Antibody recognition of a bacterial nuclear transport factor 2 family protein

The target is a bacterial protein of the nuclear transport factor 2 family. The site engaged by the antibody Fv spans a strand, a neighboring helix and the surrounding loops, where acidic side chains lie among nonpolar patches.

Target sequence: MQTTRDLTAIGETVHTYFEGMHLGDTARLRQAFHPQAFLFGYFNDAFCHDSLDAWMREVESTPKPAENGEPFDMRIVATDVTGRVATVKVAALYLGLRFTDYLTLAQFGERWQIVNKAYHHD

Starting Fv: VH: QVQLVQSGAEVKKPGASVKVSCKASGYTFEYYNMHWVRQAPGQGLEWMGRIEPPNGKTKYAPRLQDRVTMTRDTSTSTVYMELSSLRSEDTAVYYCARDLRYSGLDYWGQGTTVTVSS VL: DVVMTQSPLSLPVTLGQPASISCKSSQSVDPGDPFSAPHWFQQRPGQSPRRLIYKVSNRASGVPDRFSGSGSGTDFTLKISRVEAEDVGVYYCMQRHDYAFTFGQGTRLEIK

Co-folded model of the target and the binder:
């Protein structure tokens, strides 16, 4: 299997996600995510369940980390690929909080896109 | 240990102004909008307005927009609410509460009693 | 102008019995903005309000499971399955619209 090419493509998608978060850039986030993706997680003790469109509305109204002088501090912790699906664990500073993300990705033609994000912060 | 600590009680005469402070700690101040909500004796909660700390942008309740001013000092993580041309009906407890996404009004200040009497 | 209308405004309840509070909004929840979904707050005597329920039906941290929320469109309900003495207070529904908040009038729950 073409595991090295897949890891590179997955890494590019996840880095597009990092840039989108840090810049508050919904265009980049929509490139990284499948349009039907869902986000599940815990934000300040509230369980959150959002479609991509709902989440994009919140990103547009949230102060941008880069404009608030927040350091860029987001990295891939682990990647696991099987066929046309993958899981990526992320550690990220976002909105002053230390998040752990579990991203599920799938391959659509030549592209890898995030189909689910599960998250929790310290 | 999110905390919102407000300034102390105030007694004012009609026609005066009052300025209430709300100091935030335990979170990154600039990411959360700050709202002010008041409660007259024996009455319900009335939303007064909000301020966005990074840019200072405000939105006020239409009934109060002529008399209310909200400001912030990001260096001290403090928001201020000033209400001018006070009337007896402005006698109330004034609360600050923070808001971001699903954290809508998840933490409230202890309240500041403002009494307007002649 | 968004208006939230609660009923009843006064709710005497016997200890151990259920209670139900209704909230009607003049503006329906926007399906594309889940943050417009109503929240419920409790204000005990002499205290600041605290959040009980967010997004119609989700209990906030530390809220007992005897509290539940439901509803859709413009009609929402807070239920307490068995009222306890500590539940005395005033309950408010609230809706966010255009980053402004609107509260219901409040429902005073009392033990009779």
């Amino acid at each position: 299997m073409q595991t090295t090419r897949d890891l590179t493509a997955i890494g590019e998608t996840v880095h597009t996600y990092f840039e989108g978060m840090h810049l508050g850039d919904t265009a980049r986030l929509r490139q990284a995510f499948h349009p039907q993706a869902f986000l599940f997680g815990y934000f300040n003790d509230a369980f959150c369940h959002d479609s991509l469109d709902a989440w994009m509305r919140e990103v547009e109204s949230t102060p941008k980390p880069a404009e608030n002088g927040e350091p860029f501090d987001m990295r891939i912790v682990a990647t696991d690929v099987t066929g046309r699906v993958a899981t990526v664990k992320v550690a990220a500073l976002y909105l002053g909080l230390r998040f752990t993300d579990y991203l599920t990705l799938a391959q659509f033609g030549e592209r890898w896109q995030i189909v689910n994000k599960a998250y929790h912060h310290d | 240990q999110v905390q919102l600590v407000q300034s102390g009680a105030e007694v004012k005469k009609p026609g005066a102004s009052v300025k209430v402070s709300c100091k935030a700690s335990g979170y990154t101040f600039e990411y959360y909008n700050m709202h002010w909500v008041r409660q007259a004796p024996g009455q319900g909660l009335e939303w007064m307005g909000r301020i966005e700390p990074p840019n200072g942008k405000t939105k006020y309740a239409p009934r109060l927009q002529d008399r209310v001013t909200m400001t912030r000092d990001t260096s001290t993580s403090t928001v201020y609410m000033e209400l001018s041309s006070l009337r007896s009906e402005d006698t109330a407890v004034y609360y600050c509460a923070r808001d971001l996404r699903y954290s809508g009004l998840d933490y409230w200040g202890q309240g500041t009693t403002v009494t307007v009497s002649s | 102008d968004v208006v939230m209308t609660q009923s009843p405004l006064s709710l005497p309840v016997t200890l151990g019995q259920p209670a139900s509070i209704s909230c009607k909004s003049s503006q329906s929840v926007d399906p594309g903005d889940p943050f417009s979904a109503p929240h419920w707050f409790q204000q005990r005597p002499g205290q600041s309000p605290r959040r009980l329920i967010y997004k119609v039906s989700n209990r906030a941290s530390g809220v007992p499971d005897r509290f539940s929320g439901s509803g859709s469109g413009t009609d929402f309900t807070l239920k307490i399955s068995r009222v306890e003495a500590e539940d005395v207070g005033v309950y408010y529904c609230m809706q966010r619209h255009d980053y402004a908040f609107t509260f219901g009038q409040g429902t005073r729950l009392e033990i009779k």

All structures here are computed, and each mutation's effect is inferred from the modelled interface rather than measured. Antibody residues carry H: or L: for the heavy or light chain and are numbered sequentially along each; target residues have no prefix. Each design is made from the template, the best sequence so far, which changes only where stated.

1. H:Y31F/H:Y32S/L:Y99N replaces three tyrosines that hydrogen-bond to Glu70, Asn44 and Ser61, respectively. I'd call it a predicted loser for binding the target. No reliable pose emerges, so the missing tyrosine hydroxyls are only a possible cause.

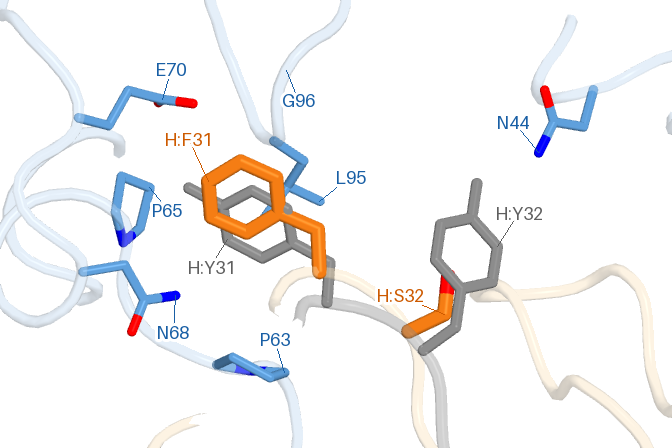
H:Y31F/H:Y32S near Asn44, Pro63 and Glu70, with old side chains gray, new ones orange and target residues blue. Each close-up shows one of several predicted models, with close polar atoms joined by dashes; a bond that most other predictions lack is treated as absent in the text.

2. H:T28I/L:F35Y changes a threonine that grazes Leu95 and Gly96 and a phenylalanine resting on Glu58. Against the template, the pair likely loses on binding. The modelled complex is too uncertain to show why.

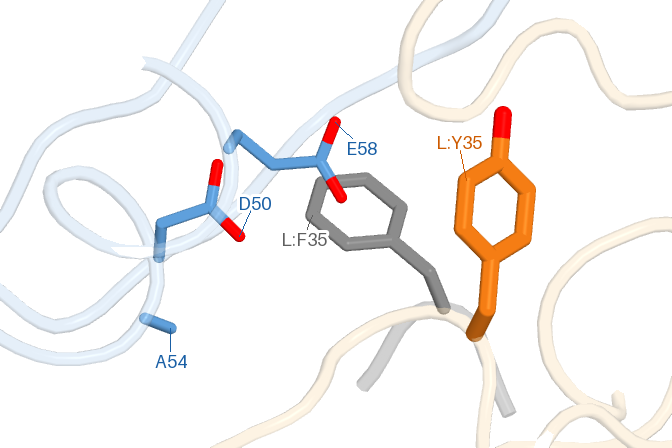
L:F35Y beside Asp50, Ala54 and Glu58.

3. H:Y31F/L:G32Y removes the hydroxyl that reaches Glu70 and enlarges a glycine whose backbone bonds to Arg57. Predicted affinity turns out lower. The new residues cannot be placed with confidence; a lost hydrogen bond or a crowded CDR-L1 could be responsible.

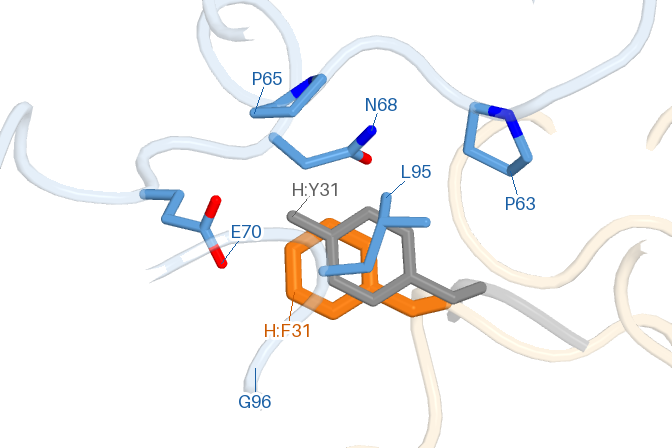
H:Y31F among Pro63, Pro65, Asn68, Glu70 and Leu95.

4. H:E30T/L:P34S replaces a glutamate that skims Pro63 and Asn68 and a proline lying against Ala54. I'd call it a predicted winner by a wide margin, and it becomes the template. The pose shifts: H:Thr30 hydrogen-bonds to Asn68 through backbone and side chain, while L:Ser34 meets Cys48 and bonds to Asp50 and the His49 backbone. H:Asn33 gains a bond to Ser61, though bonds to Asn44 and Tyr94 disappear. Small polar residues plausibly let both loops settle closer, but their contributions are not separated.

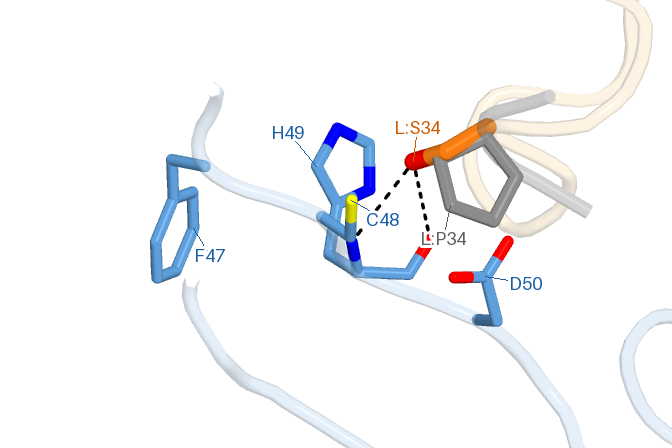
L:P34S near Cys48, His49 and Asp50, with the old binder laid onto the new pose.

5. H:E52A/H:R101M trims a glutamate at the fringe of Glu60 through Pro63 and replaces an arginine that touches Phe43 and Leu95 and forms a salt bridge with Glu58. Against the template, this design likely loses on binding. The alanine finds no steady partner, and the methionine contacts Phe43 and Glu58 without pairing charges. Either change may cost something, as may the rearranged CDR-H3 contacts.

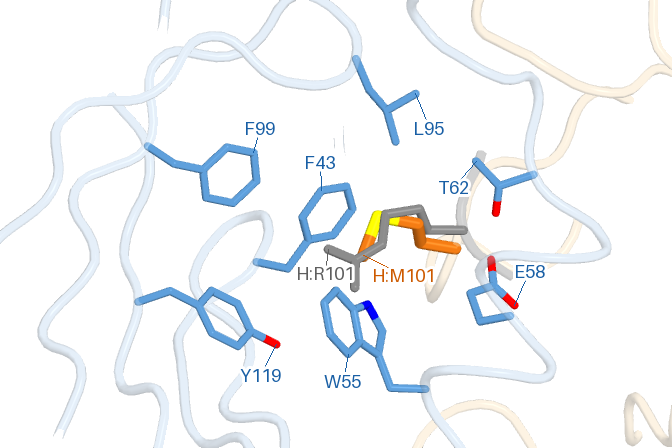
H:R101M among Phe43, Trp55, Glu58 and Leu95.

6. H:N55P/L:D33P/L:R96K alters an asparagine bonded to Glu67, an aspartate paired with Arg57 but close to Asp50, and an arginine near the like-charged Arg57. Computed affinity comes out lower. L:Lys96 gains a salt bridge to Glu58 and L:Pro33 touches His49, but the prolines give up the Glu67 bond and the Arg57 pairing, which may outweigh those gains.

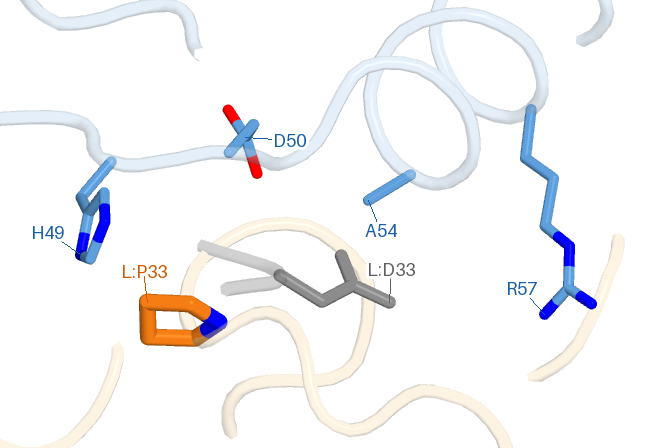
L:D33P with His49, Asp50, Ala54 and Arg57.

7. L:S34Y enlarges the serine that engages Cys48, His49 and Asp50. I'd call it a heavy loser for predicted binding. The tyrosine merely leans on His49, with neither hydrogen bond retained. Its ring probably holds the loop away from the strand.

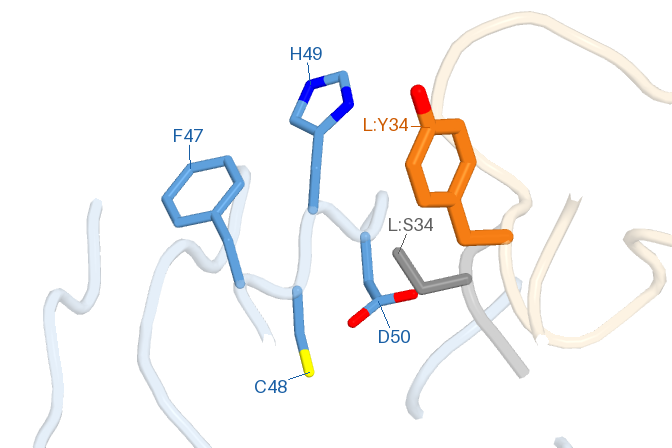
L:S34Y alongside Phe47 through Asp50.

8. H:P54V/H:R101M changes a proline touching Pro63 and the arginine paired with Glu58. Against the template, it likely ties on binding. The valine extends to Glu67 and Asn68, the methionine stays against Glu58, and L:Arg96 takes over the salt bridge. Gains may offset losses, or the heavy-chain arginine may be dispensable here. Neither mutation is kept.

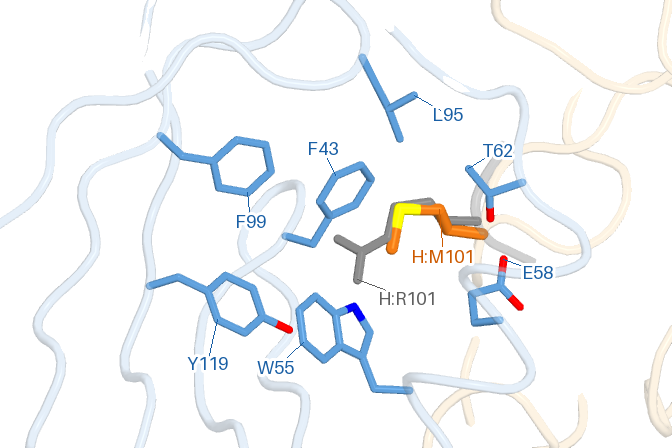
H:R101M with Phe43, Glu58, Thr62 and Leu95.

9. L:S34D/L:R96L makes the strand-binding serine acidic and removes the positive charge near Arg57. Predicted affinity turns out far lower. The leucine has no lasting contact, while the aspartate preserves bonds to His49 and Asp50, so the contacts do not readily explain the drop. Burying a carboxylate near Asp50 is one possible cost.

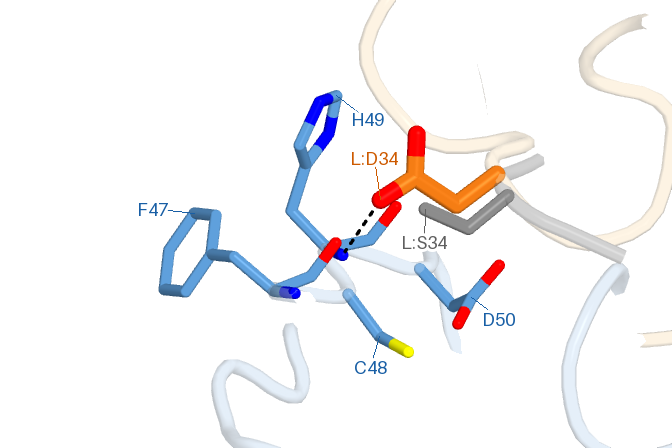
L:S34D next to Cys48, His49 and Asp50.

10. H:P54V/L:F35Y/L:Y54H changes the proline on Pro63, a phenylalanine against Asp50, Ala54, Trp55 and Glu58, and a framework tyrosine that touches Ala46 and bonds to the Asn44 backbone. I'd call it a predicted winner, and all three mutations enter the template. The valine again adds Glu67 and Asn68, L:Tyr35 keeps the ring's partners, and the histidine makes only faint contact. L:Gly32 also gains a bond to Ser51. Broader packing and a better-seated CDR-L1 may explain the gain, which cannot be assigned to one mutation.

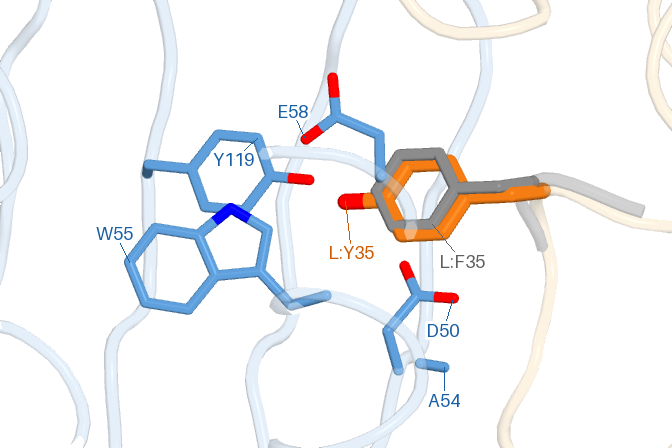
L:F35Y among Asp50, Ala54, Trp55 and Glu58.

11. H:E52I replaces a glutamate that only brushes Glu60, Ser61 and Pro63. Against the template, it likely wins on binding and is carried forward. Isoleucine fits against Ser61 and Pro63, although H:Arg50 loses a bond to Ser61. A branched hydrocarbon presumably suits the proline ring and spares an acidic surface another negative charge.

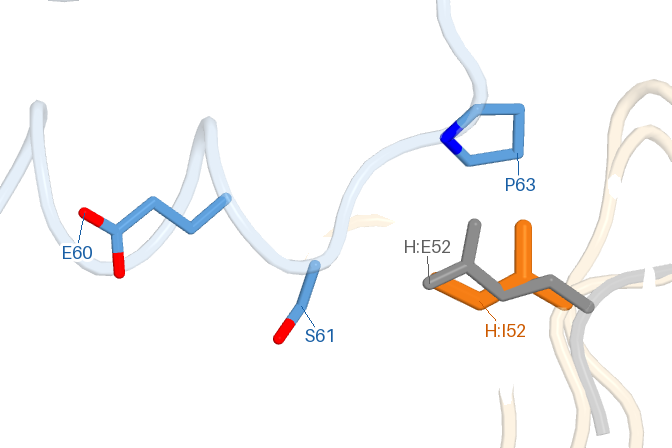
H:E52I with Glu60, Ser61 and Pro63.

12. H:N55D/L:Y35W charges the asparagine bonded to Glu67 and enlarges the ring among Asp50, Ala54, Trp55 and Glu58. Modelled affinity turns out far lower. The aspartate now faces a like charge, and the tryptophan retains only Glu58. Repulsion and poor fit may both contribute.

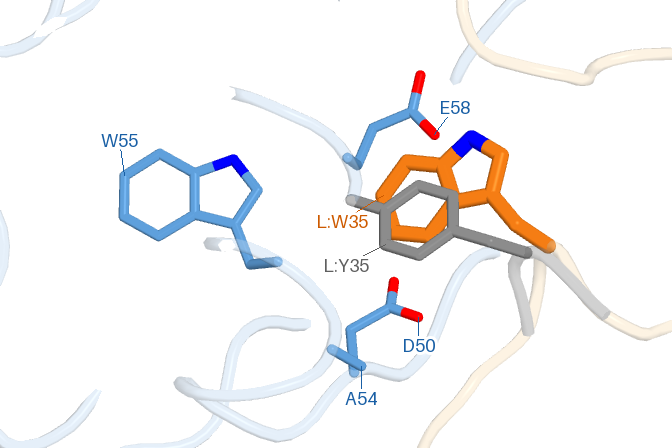
L:Y35W near Asp50, Ala54, Trp55 and Glu58.

13. H:T30Y replaces the threonine hydrogen-bonded to Asn68. I'd call it a predicted loser by a large margin. Tyrosine still touches Asn68, but the side-chain and backbone bonds vanish, suggesting that bulk cannot substitute for a close polar fit.

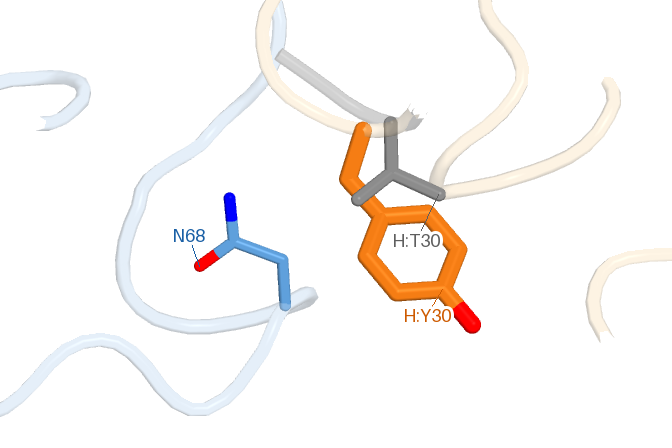
H:T30Y beside Asn68.

14. H:R101T/L:G32S shortens the arginine spanning Phe43, Glu58 and Leu95 and adds a side chain to the glycine bonded to Ser51. Against the template, the pair likely loses on binding. Threonine gives up Leu95, and the salt bridge again passes to L:Arg96. Serine holds Ser51 and reaches Phe38, but nearby loop residues lose backbone bonds to His49. The cost could lie in either loop.

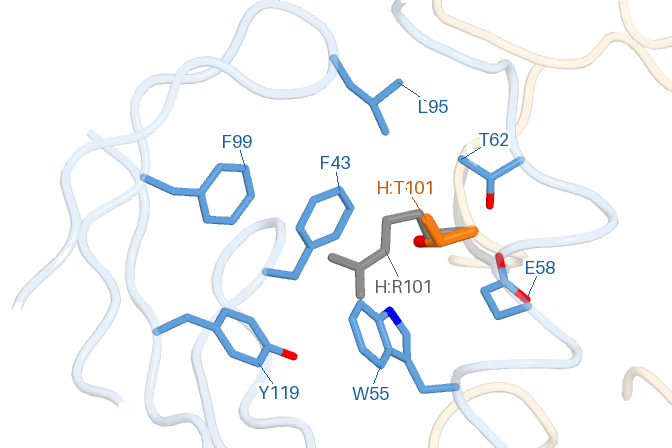
H:R101T among Phe43, Trp55, Glu58 and Leu95.

15. H:V54E puts an acid in place of the valine against Pro63, Glu67 and Asn68. Predicted affinity turns out lower. Glutamate bonds to the Lys64 backbone but lies close to Glu67, which loses its bond to H:Asn55. Repulsion probably outweighs the new contact.

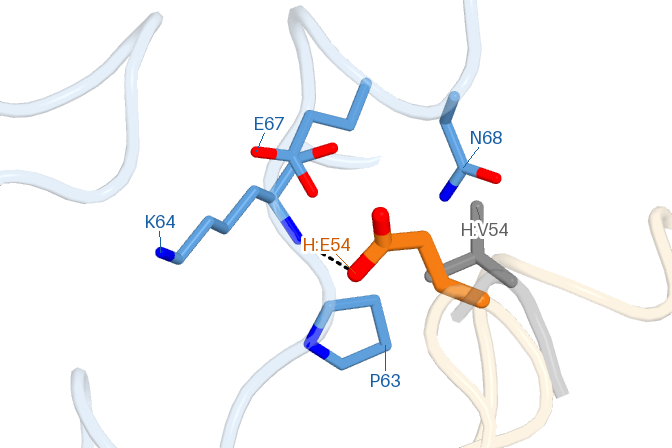
H:V54E with Pro63, Lys64, Glu67 and Asn68.

The best overall is design 11, which carries H:E30T/H:E52I/H:P54V/L:P34S/L:F35Y/L:Y54H and is predicted to bind far better than the start, with a confidently modelled interface.

Final Fv: VH: QVQLVQSGAEVKKPGASVKVSCKASGYTFTYYNMHWVRQAPGQGLEWMGRIIPVNGKTKYAPRLQDRVTMTRDTSTSTVYMELSSLRSEDTAVYYCARDLRYSGLDYWGQGTTVTVSS VL: DVVMTQSPLSLPVTLGQPASISCKSSQSVDPGDSYSAPHWFQQRPGQSPRRLIHKVSNRASGVPDRFSGSGSGTDFTLKISRVEAEDVGVYYCMQRHDYAFTFGQGTRLEIK

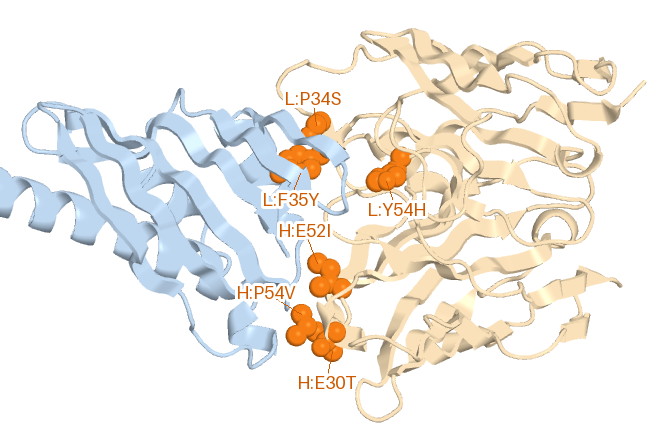
The final complex, with the target pale blue, the binder pale orange and side chains that differ from the start as orange spheres.

The predictions favor small, neutral hydrogen-bonding residues at two anchors: threonine at H:30 against Asn68, and serine at L:34 along Cys48 through Asp50. Around Pro63 they favor branched nonpolar side chains, isoleucine at H:52 and, less certainly, valine at H:54. Evidence from combined mutations supports keeping tyrosine at H:31, asparagine at H:55 facing Glu67, glycine at L:32 and a single aromatic ring at L:35 against the helix. Arginine at H:101 suits Glu58, though methionine is tolerated in one combination. The predictions disfavor bulky rings at either anchor and added negative charge beside the target's acids, most clearly Glu67.